Reshaping a minibinder against a flavodoxin-like domain

The target is a flavodoxin-like domain-containing protein: MSNKLVAYFSASGVTAKVAETLAEAIGADIFEIEPKVPYTEADLNWMDKKARSTIEMNDPASRPEIAVKRDNMKDYDTIFVGFPIWWYVAPTIINTFLESYDLTGKTIIPFATSGGSGIGKTNERLAPSCKGAKLMDGKVFKSSVGHQELAAWVEGLGL

The starting binder has 70 residues: QNILKEGIRILRIFERLFEKYGYSEKLTKAFRDFVIEMVDYIEKKGLEESEDAKEFKRIAKKIRRKQFKD

Computed backbone of the complex, before any changes:
């Protein structure tokens, strides 16, 4: 029974691929943070003032709903949380996920996908949703990241 | 339409800044907000089919593709 969970949100499958590789590399269980209402292509049009993702990311208090809650969260002492970088930070559905559980005593480790930006102010935006947990520094990976690099990264965290 | 041509010039400056110095939260937010307001202007003026508007959106997408995947 793994004491590690890889939880992730992915809009286009890029983050999903990295999350799957990470879970395999470290023997973790995996969970998709699936929006209750899926994002359409129009919802993801970042240039549109009226697009759902634009509205959500301009409201740091937004909390998009998640389709399925995981039942056995108490079994994990370490949760890796994966997402694409949206506008320099995590999508607010990640805050929905973190706020859905009692995280007291757990270690939370962000990981993200992006074409070139760093993880930015993501920890600052996630910290209020991580009460009682240790929120570690996260890392950004390219979509092509492999098993060996991810395993080495996790080994270096000193968990 | 001078405002769209100036907008394209500004996108090229953002591109150079990101290529040379990398990304920051403030520069990324400034780029995003600028593009959103220019696209709103294009829509309000009915300029979607102009060549300058198409060029503006094309360059903005190129810069975004390098910065924000997924």
């Amino acid at each position: 029974m793994s004491n590690k969970l890889v939880a992730y949100f992915s809009a286009s499958g890029v983050t999903a691929k990295v999350a799957e590789t990470l879970a395999e590399a470290i023997g973790a269980d995996i969970f998709e943070i699936e929006p209750k209402v899926p994002y359409t292509e129009a919802d993801l049009n970042w240039m549109d003032k009226k697009a759902r993702s634009t509205i959500e990311m301009n409201d740091p208090a937004s909390r998009p709903e998640i389709a399925v809650k995981r039942d056995n969260m108490k079994d994990y002492d370490t949760i890796f949380v994966g997402f694409p970088i949206w506008w320099y930070v995590a999508p607010t559905i990640i805050n929905t996920f973190l706020e859905s559980y009692d995280l007291t005593g757990k270690t939370i480790i962000p990981f993200a996908t992006s074409g070139g930006s760093g993880i930015g102010k993501t920890n600052e935006r996630l910290a209020p949703s991580c009460k009682g947990a240790k929120l570690m520094d996260g890392k950004v990976f390219k979509s092509s990241v492999g098993h060996q690099e991810l395993a080495a990264w996790v080994e270096g965290l000193g968990l | 339409q001078n405002i769209l041509k100036e907008g394209i010039r500004i996108l090229r400056i953002f591109e150079r800044l990101f290529e040379k110095y990398g990304y920051s939260e403030k520069l990324t937010k400034a780029f995003r907000d600028f593009v959103i307001e220019m696209v709103d202007y294009i829509e309000k003026k009915g300029l979607e089919e102009s060549e300058d508007a198409k060029e503006f959106k094309r360059i903005a997408k190129k810069i975004r593709r390098k910065q924000f995947k997924d």

The site consists mostly of target loops. The binder's second and third helices cover target W46, M47 and W87, with salt bridges to target K49 alongside. The end of the third helix and the tail beyond it follow target S114 to S117 and reach S12 and T15.

All structures and outcomes here come from computational prediction, and none has been measured. Each candidate makes changes to the current lead, initially the starting binder.

The first candidate combines E25V, V39L and D70N, and is expected to be a far weaker binder. In the lead's second helix, E25 rests against target Y88 and K121, and V39 against target M47, while the terminal D70 hydrogen bonds to target S12 and T15. The candidate cannot be placed reliably, so its contacts offer no explanation.

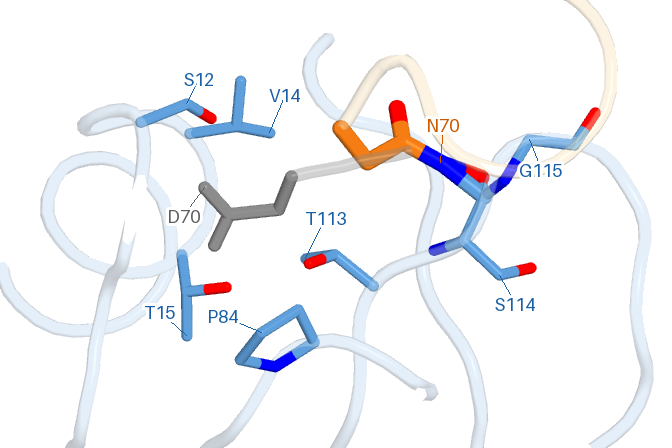
D70N is shown near target S12, T15 and P84, with the old side chain gray, the new one orange and target residues blue. Each close-up shows one of several predicted models, with close polar atoms joined by dashes; only those that persist from model to model count as bonds in the text.

D70N alone leaves predicted affinity about level, and the lead stays. The neutral amide loses the aspartate's hydrogen bonds and finds no steady partner, while binder Q67 gains a backbone bond to target G116. This change by itself therefore seems insufficient to explain the previous result.

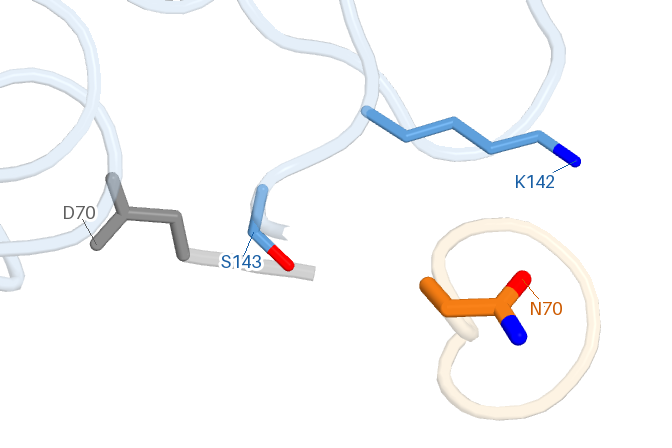
D70N is shown near target K142 and S143, with the old binder laid onto the new pose.

Together, K61E, R64H and K69W are predicted to boost binding. On the third helix, position 61 trades contact with target M47 for a hydrogen bond to W46, plausibly because a carboxylate can accept one from the indole NH. Binder H64 touches target W87 as well as W46, and tail position 69 moves from target S114 and G115 to S53, W86 and W87. The credit cannot be divided, and all three changes enter the current lead.

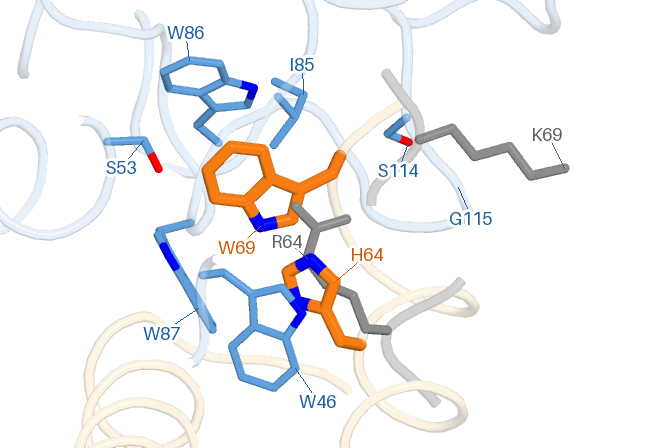
K69W and R64H are shown with target W46, S53, W86 and W87.

The calculation is largely indifferent to T28S, Q67M and D70N, which are not kept. Shortening second-helix residue 28 loosens its contact with target W87. Binder M67 preserves a backbone bond to target S117, while position 70 still bonds to target S12 but leaves T15, P84 and T113.

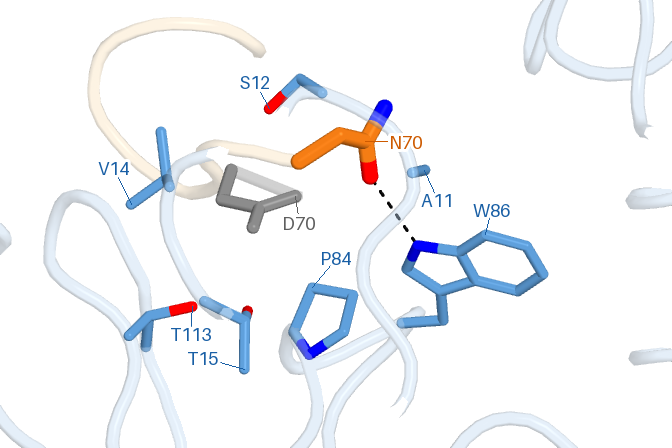
D70N is shown among target S12, T15, P84 and T113.

With D40Q, A60M and W69V, predicted affinity decreases sharply. In the lead, D40 forms a salt bridge with target K49, A60 sits against target W46, and W69 meets target W86 and W87. Lost charge pairing or crowding could matter, but no dependable structure emerges to show it.

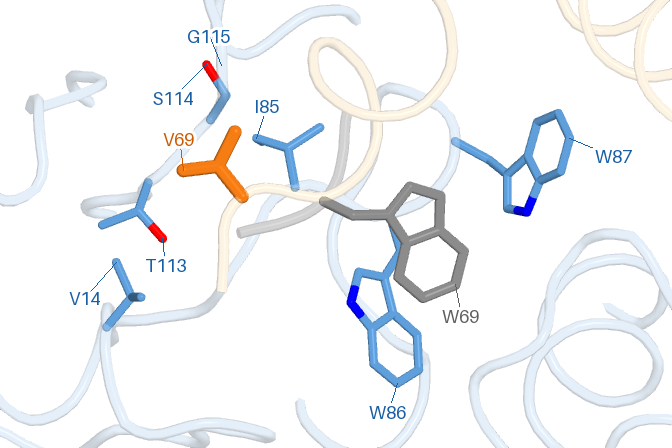
W69V is shown beside target I85, W86 and W87.

The combination of V35L, D40P and E61D is strongly disfavored by the calculation. It alters the binder's packing against target W46 and M47, its salt bridge to K49 and its hydrogen bond to W46. Proline may also distort the second helix, although the new arrangement is too uncertain to interpret.

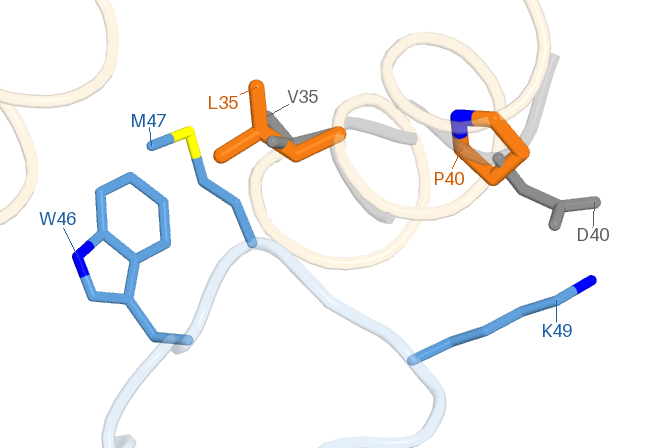
V35L and D40P are shown with target W46, M47 and K49.

A candidate carrying K5E, W69G and D70N is expected to bind about as well as the lead, and is set aside. Position 5, in the first helix, has no steady target contact either way. Glycine replaces the tryptophan's packing with a backbone bond to target I85, N70 only grazes the target, and binder T28 gains a hydrogen bond to target Y88. A large ring at 69 appears dispensable in this combination.

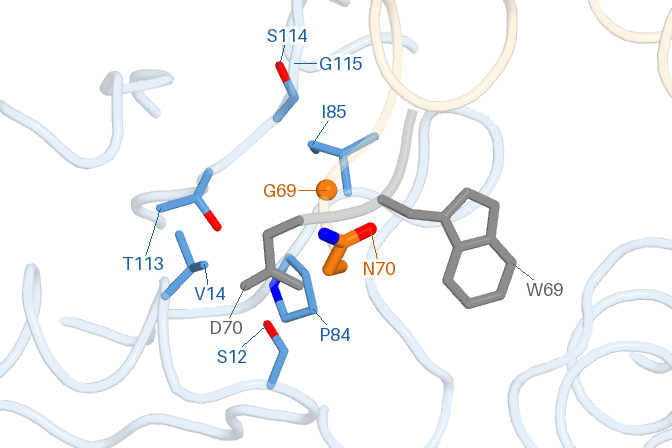
D70N and W69G are shown near target S12, P84 and I85.

I36W, H64I and W69Y are predicted to diminish binding. On the second helix, W36 keeps contact with target M47 and K49 and adds a hydrogen bond to the W46 backbone. Position 64 exchanges target W87 for M47, and Y69 turns toward target V14, T113 and S114. Meanwhile binder F31 and V35 lose target W46, suggesting that the new contacts come at the expense of existing packing.

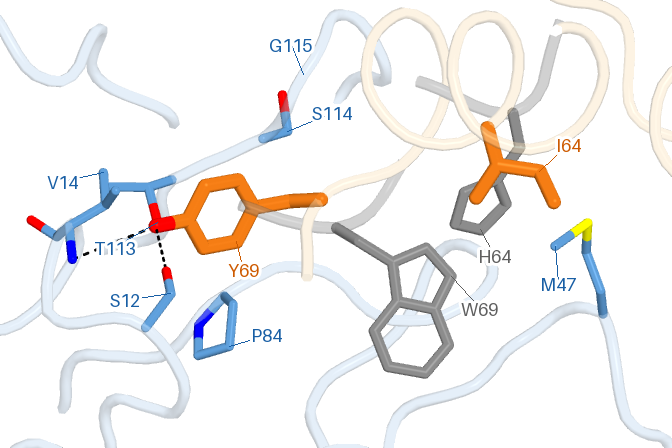
W69Y and H64I are shown with target V14, M47, T113 and S114.

The set V39L, H64F and Q67N is computed to be highly unfavorable. Binder L39 and F64 keep their predecessors' partners, but N67 loses the hydrogen bonds to target S117. Binder V35 and I36 also separate from target M47, so the cost may be spread over both parts of the site.

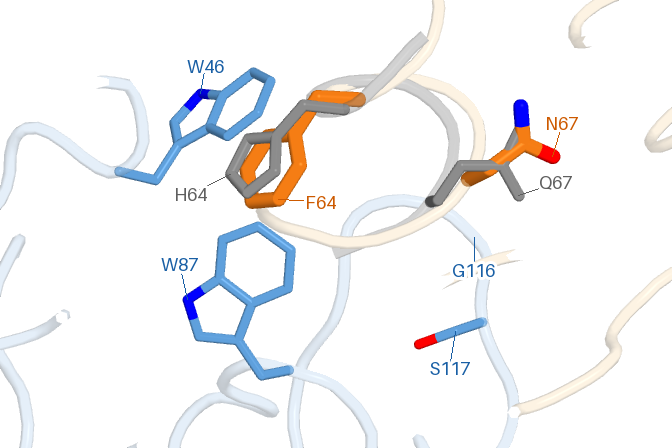
Q67N and H64F are shown with target W46, W87, G116 and S117.

With Q67M, F68E and D70N, predicted affinity increases, and this candidate becomes the current lead. Backbone bonding at 67 extends from target S117 to G115 and G116. Where F68 lay against target W87 and S117, glutamate touches W86 and hydrogen bonds to the W87 backbone. Binder N70 bonds to target S12 but gives up T15 and T113. Q67M and D70N brought no gain alongside T28S, which hints at a role for F68E without isolating it.

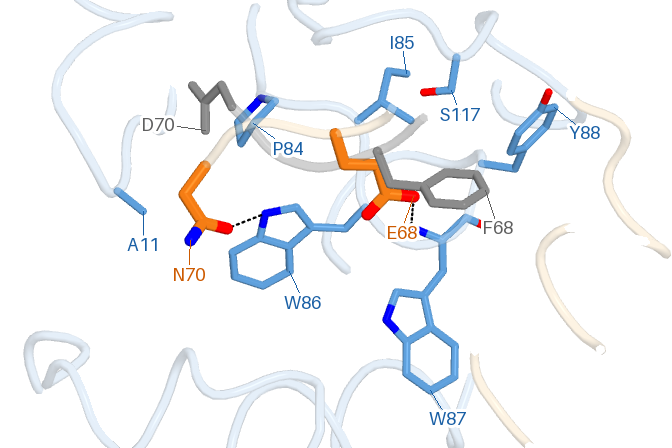
D70N and F68E are shown near target A11, W86, W87 and S117.

E61K, M67I and W69E yield what is expected to be a much weaker binder. Lysine at 61 returns to target M47 and forfeits the hydrogen bond to W46, while I67 bonds only to target S117. Binder W69 lies against target V14, S114, G115 and S143 in the current lead, whereas glutamate merely brushes G115 to S117. The whole binder shifts, making individual effects hard to separate.

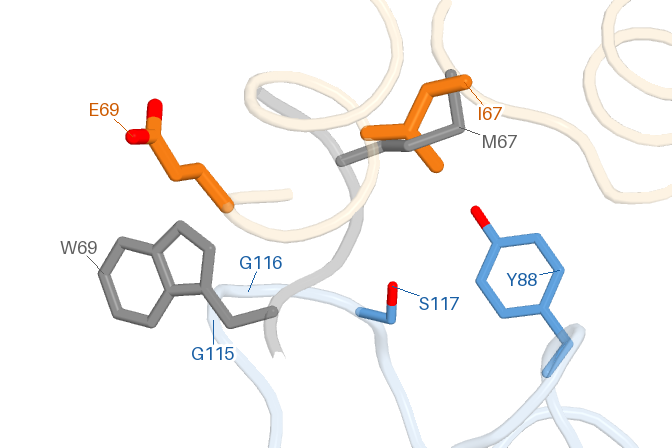
W69E and M67I are shown near target G115, G116 and S117, with the old binder laid onto the new pose.

V39E on its own is disfavored by the calculation. Either side chain touches target M47, but a carboxylate is probably a poor neighbor for that nonpolar residue, since shielding a charge from water is costly. Binder R32 also loses target W46, and A60 loses target M47. A new salt bridge from binder E43 to target K50 evidently does not compensate.

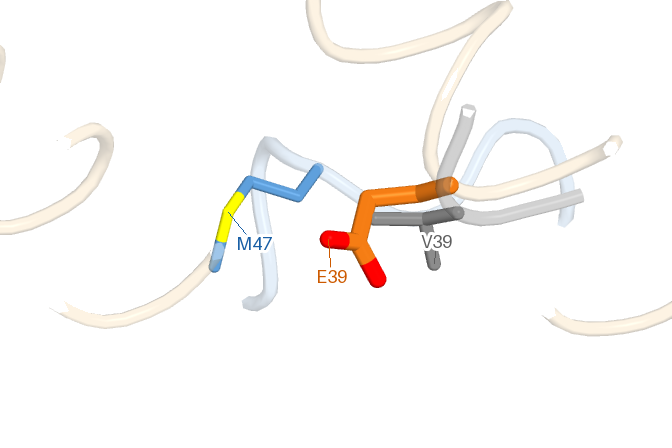
V39E is shown beside target M47.

The charge reversal R32E, in the second helix, is predicted to diminish binding. Glutamate still touches target W46 and W87, but their electron-rich rings may prefer arginine's positive charge. Elsewhere, binder Y23 loses target G116, and A60 loses target W46 and M47.

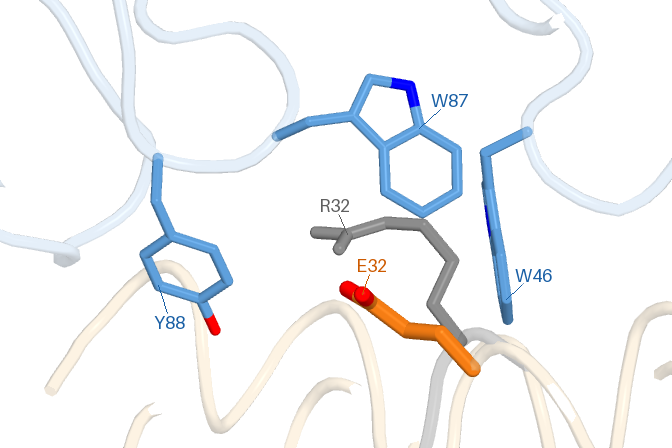
R32E is shown with target W46, W87 and Y88.

Combining E25I, I36W and E61I makes predicted affinity fall steeply. Position 25 loses target K121, and position 61 loses its hydrogen bond to target W46. Binder W36 again reaches the target W46 backbone and T54, while its neighbors E37, V39 and D40 lose contacts with target K49 or M47. Both candidates containing W36 thus shed packing along the second helix, possibly because of its bulk.

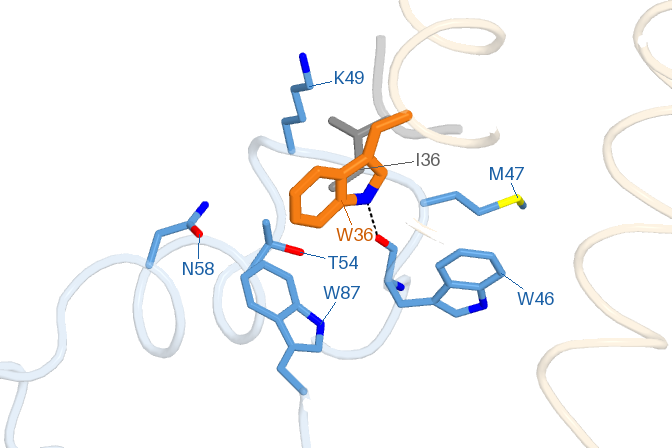
I36W is shown among target W46, M47, K49, T54 and W87.

E25R is computed to be unfavorable. Arginine keeps the contact with target Y88, but leaves K121 and brings its positive charge near target R125. Repulsion from this basic patch is a likely cause.

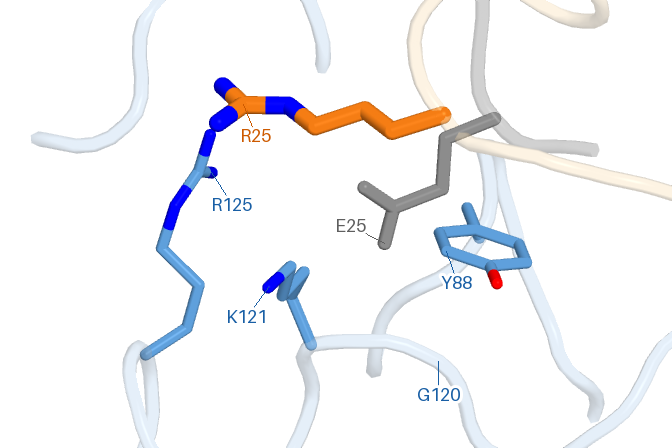
E25R is shown near target Y88, K121 and R125.

W69I is predicted to boost binding greatly, and is kept. Of the tryptophan's target partners, V14, S114, G115 and S143, isoleucine retains only S114. Its neighbors gain, however, as binder E68 reaches target I85 and N70 reaches target A11. The smaller side chain may let this version of the tail settle more closely into the loops.

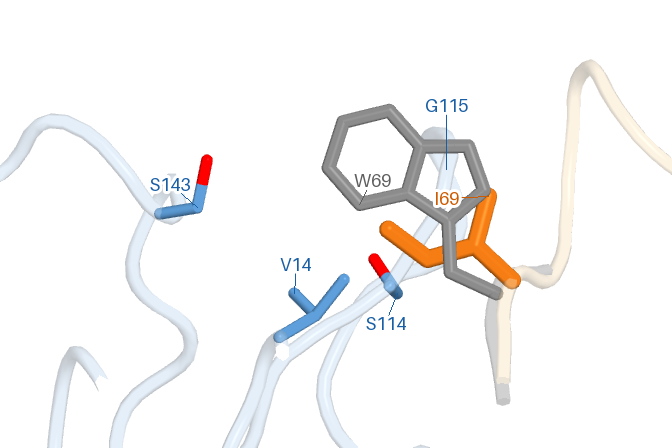
W69I is shown with target V14, S114, G115 and S143.

That candidate is the best overall, with a confidently modelled interface and much stronger predicted binding than the start. It carries K61E, R64H, Q67M, F68E, K69I and D70N: QNILKEGIRILRIFERLFEKYGYSEKLTKAFRDFVIEMVDYIEKKGLEESEDAKEFKRIAEKIHRKMEIN

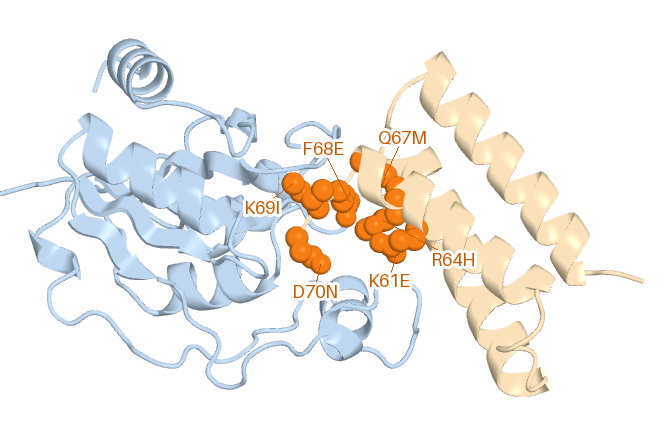
The final complex is shown with the target pale blue, the binder pale orange and the side chains that differ from the start as orange spheres.

The predictions favor a binder that covers target W46, M47 and W87 with nonpolar side chains, here F31, V35, I36, V39 and A60. Around these, they favor arginine over glutamate at binder position 32, beside the tryptophans, and glutamate over arginine at 25, near target K121 and R125. The best design also pairs D40 with target K49 and uses E61 and H64 to hydrogen bond to target W46, although none of these three is tested alone.

Toward the tail, the favored arrangement has binder K66 and M67 bonding through their backbones to the target G115 to S117 loop, and E68 bonding to the backbone of target W87 and Y88. Isoleucine in place of tryptophan at binder position 69 gives the clearest predicted gain, while 70 tolerates aspartate or asparagine. The calculations argue directly against a negative charge at 39 and charge reversal at 25 or 32. More tentatively, since the evidence comes from combined changes, they discourage tryptophan at 36, proline at 40 and replacing glutamate at 61.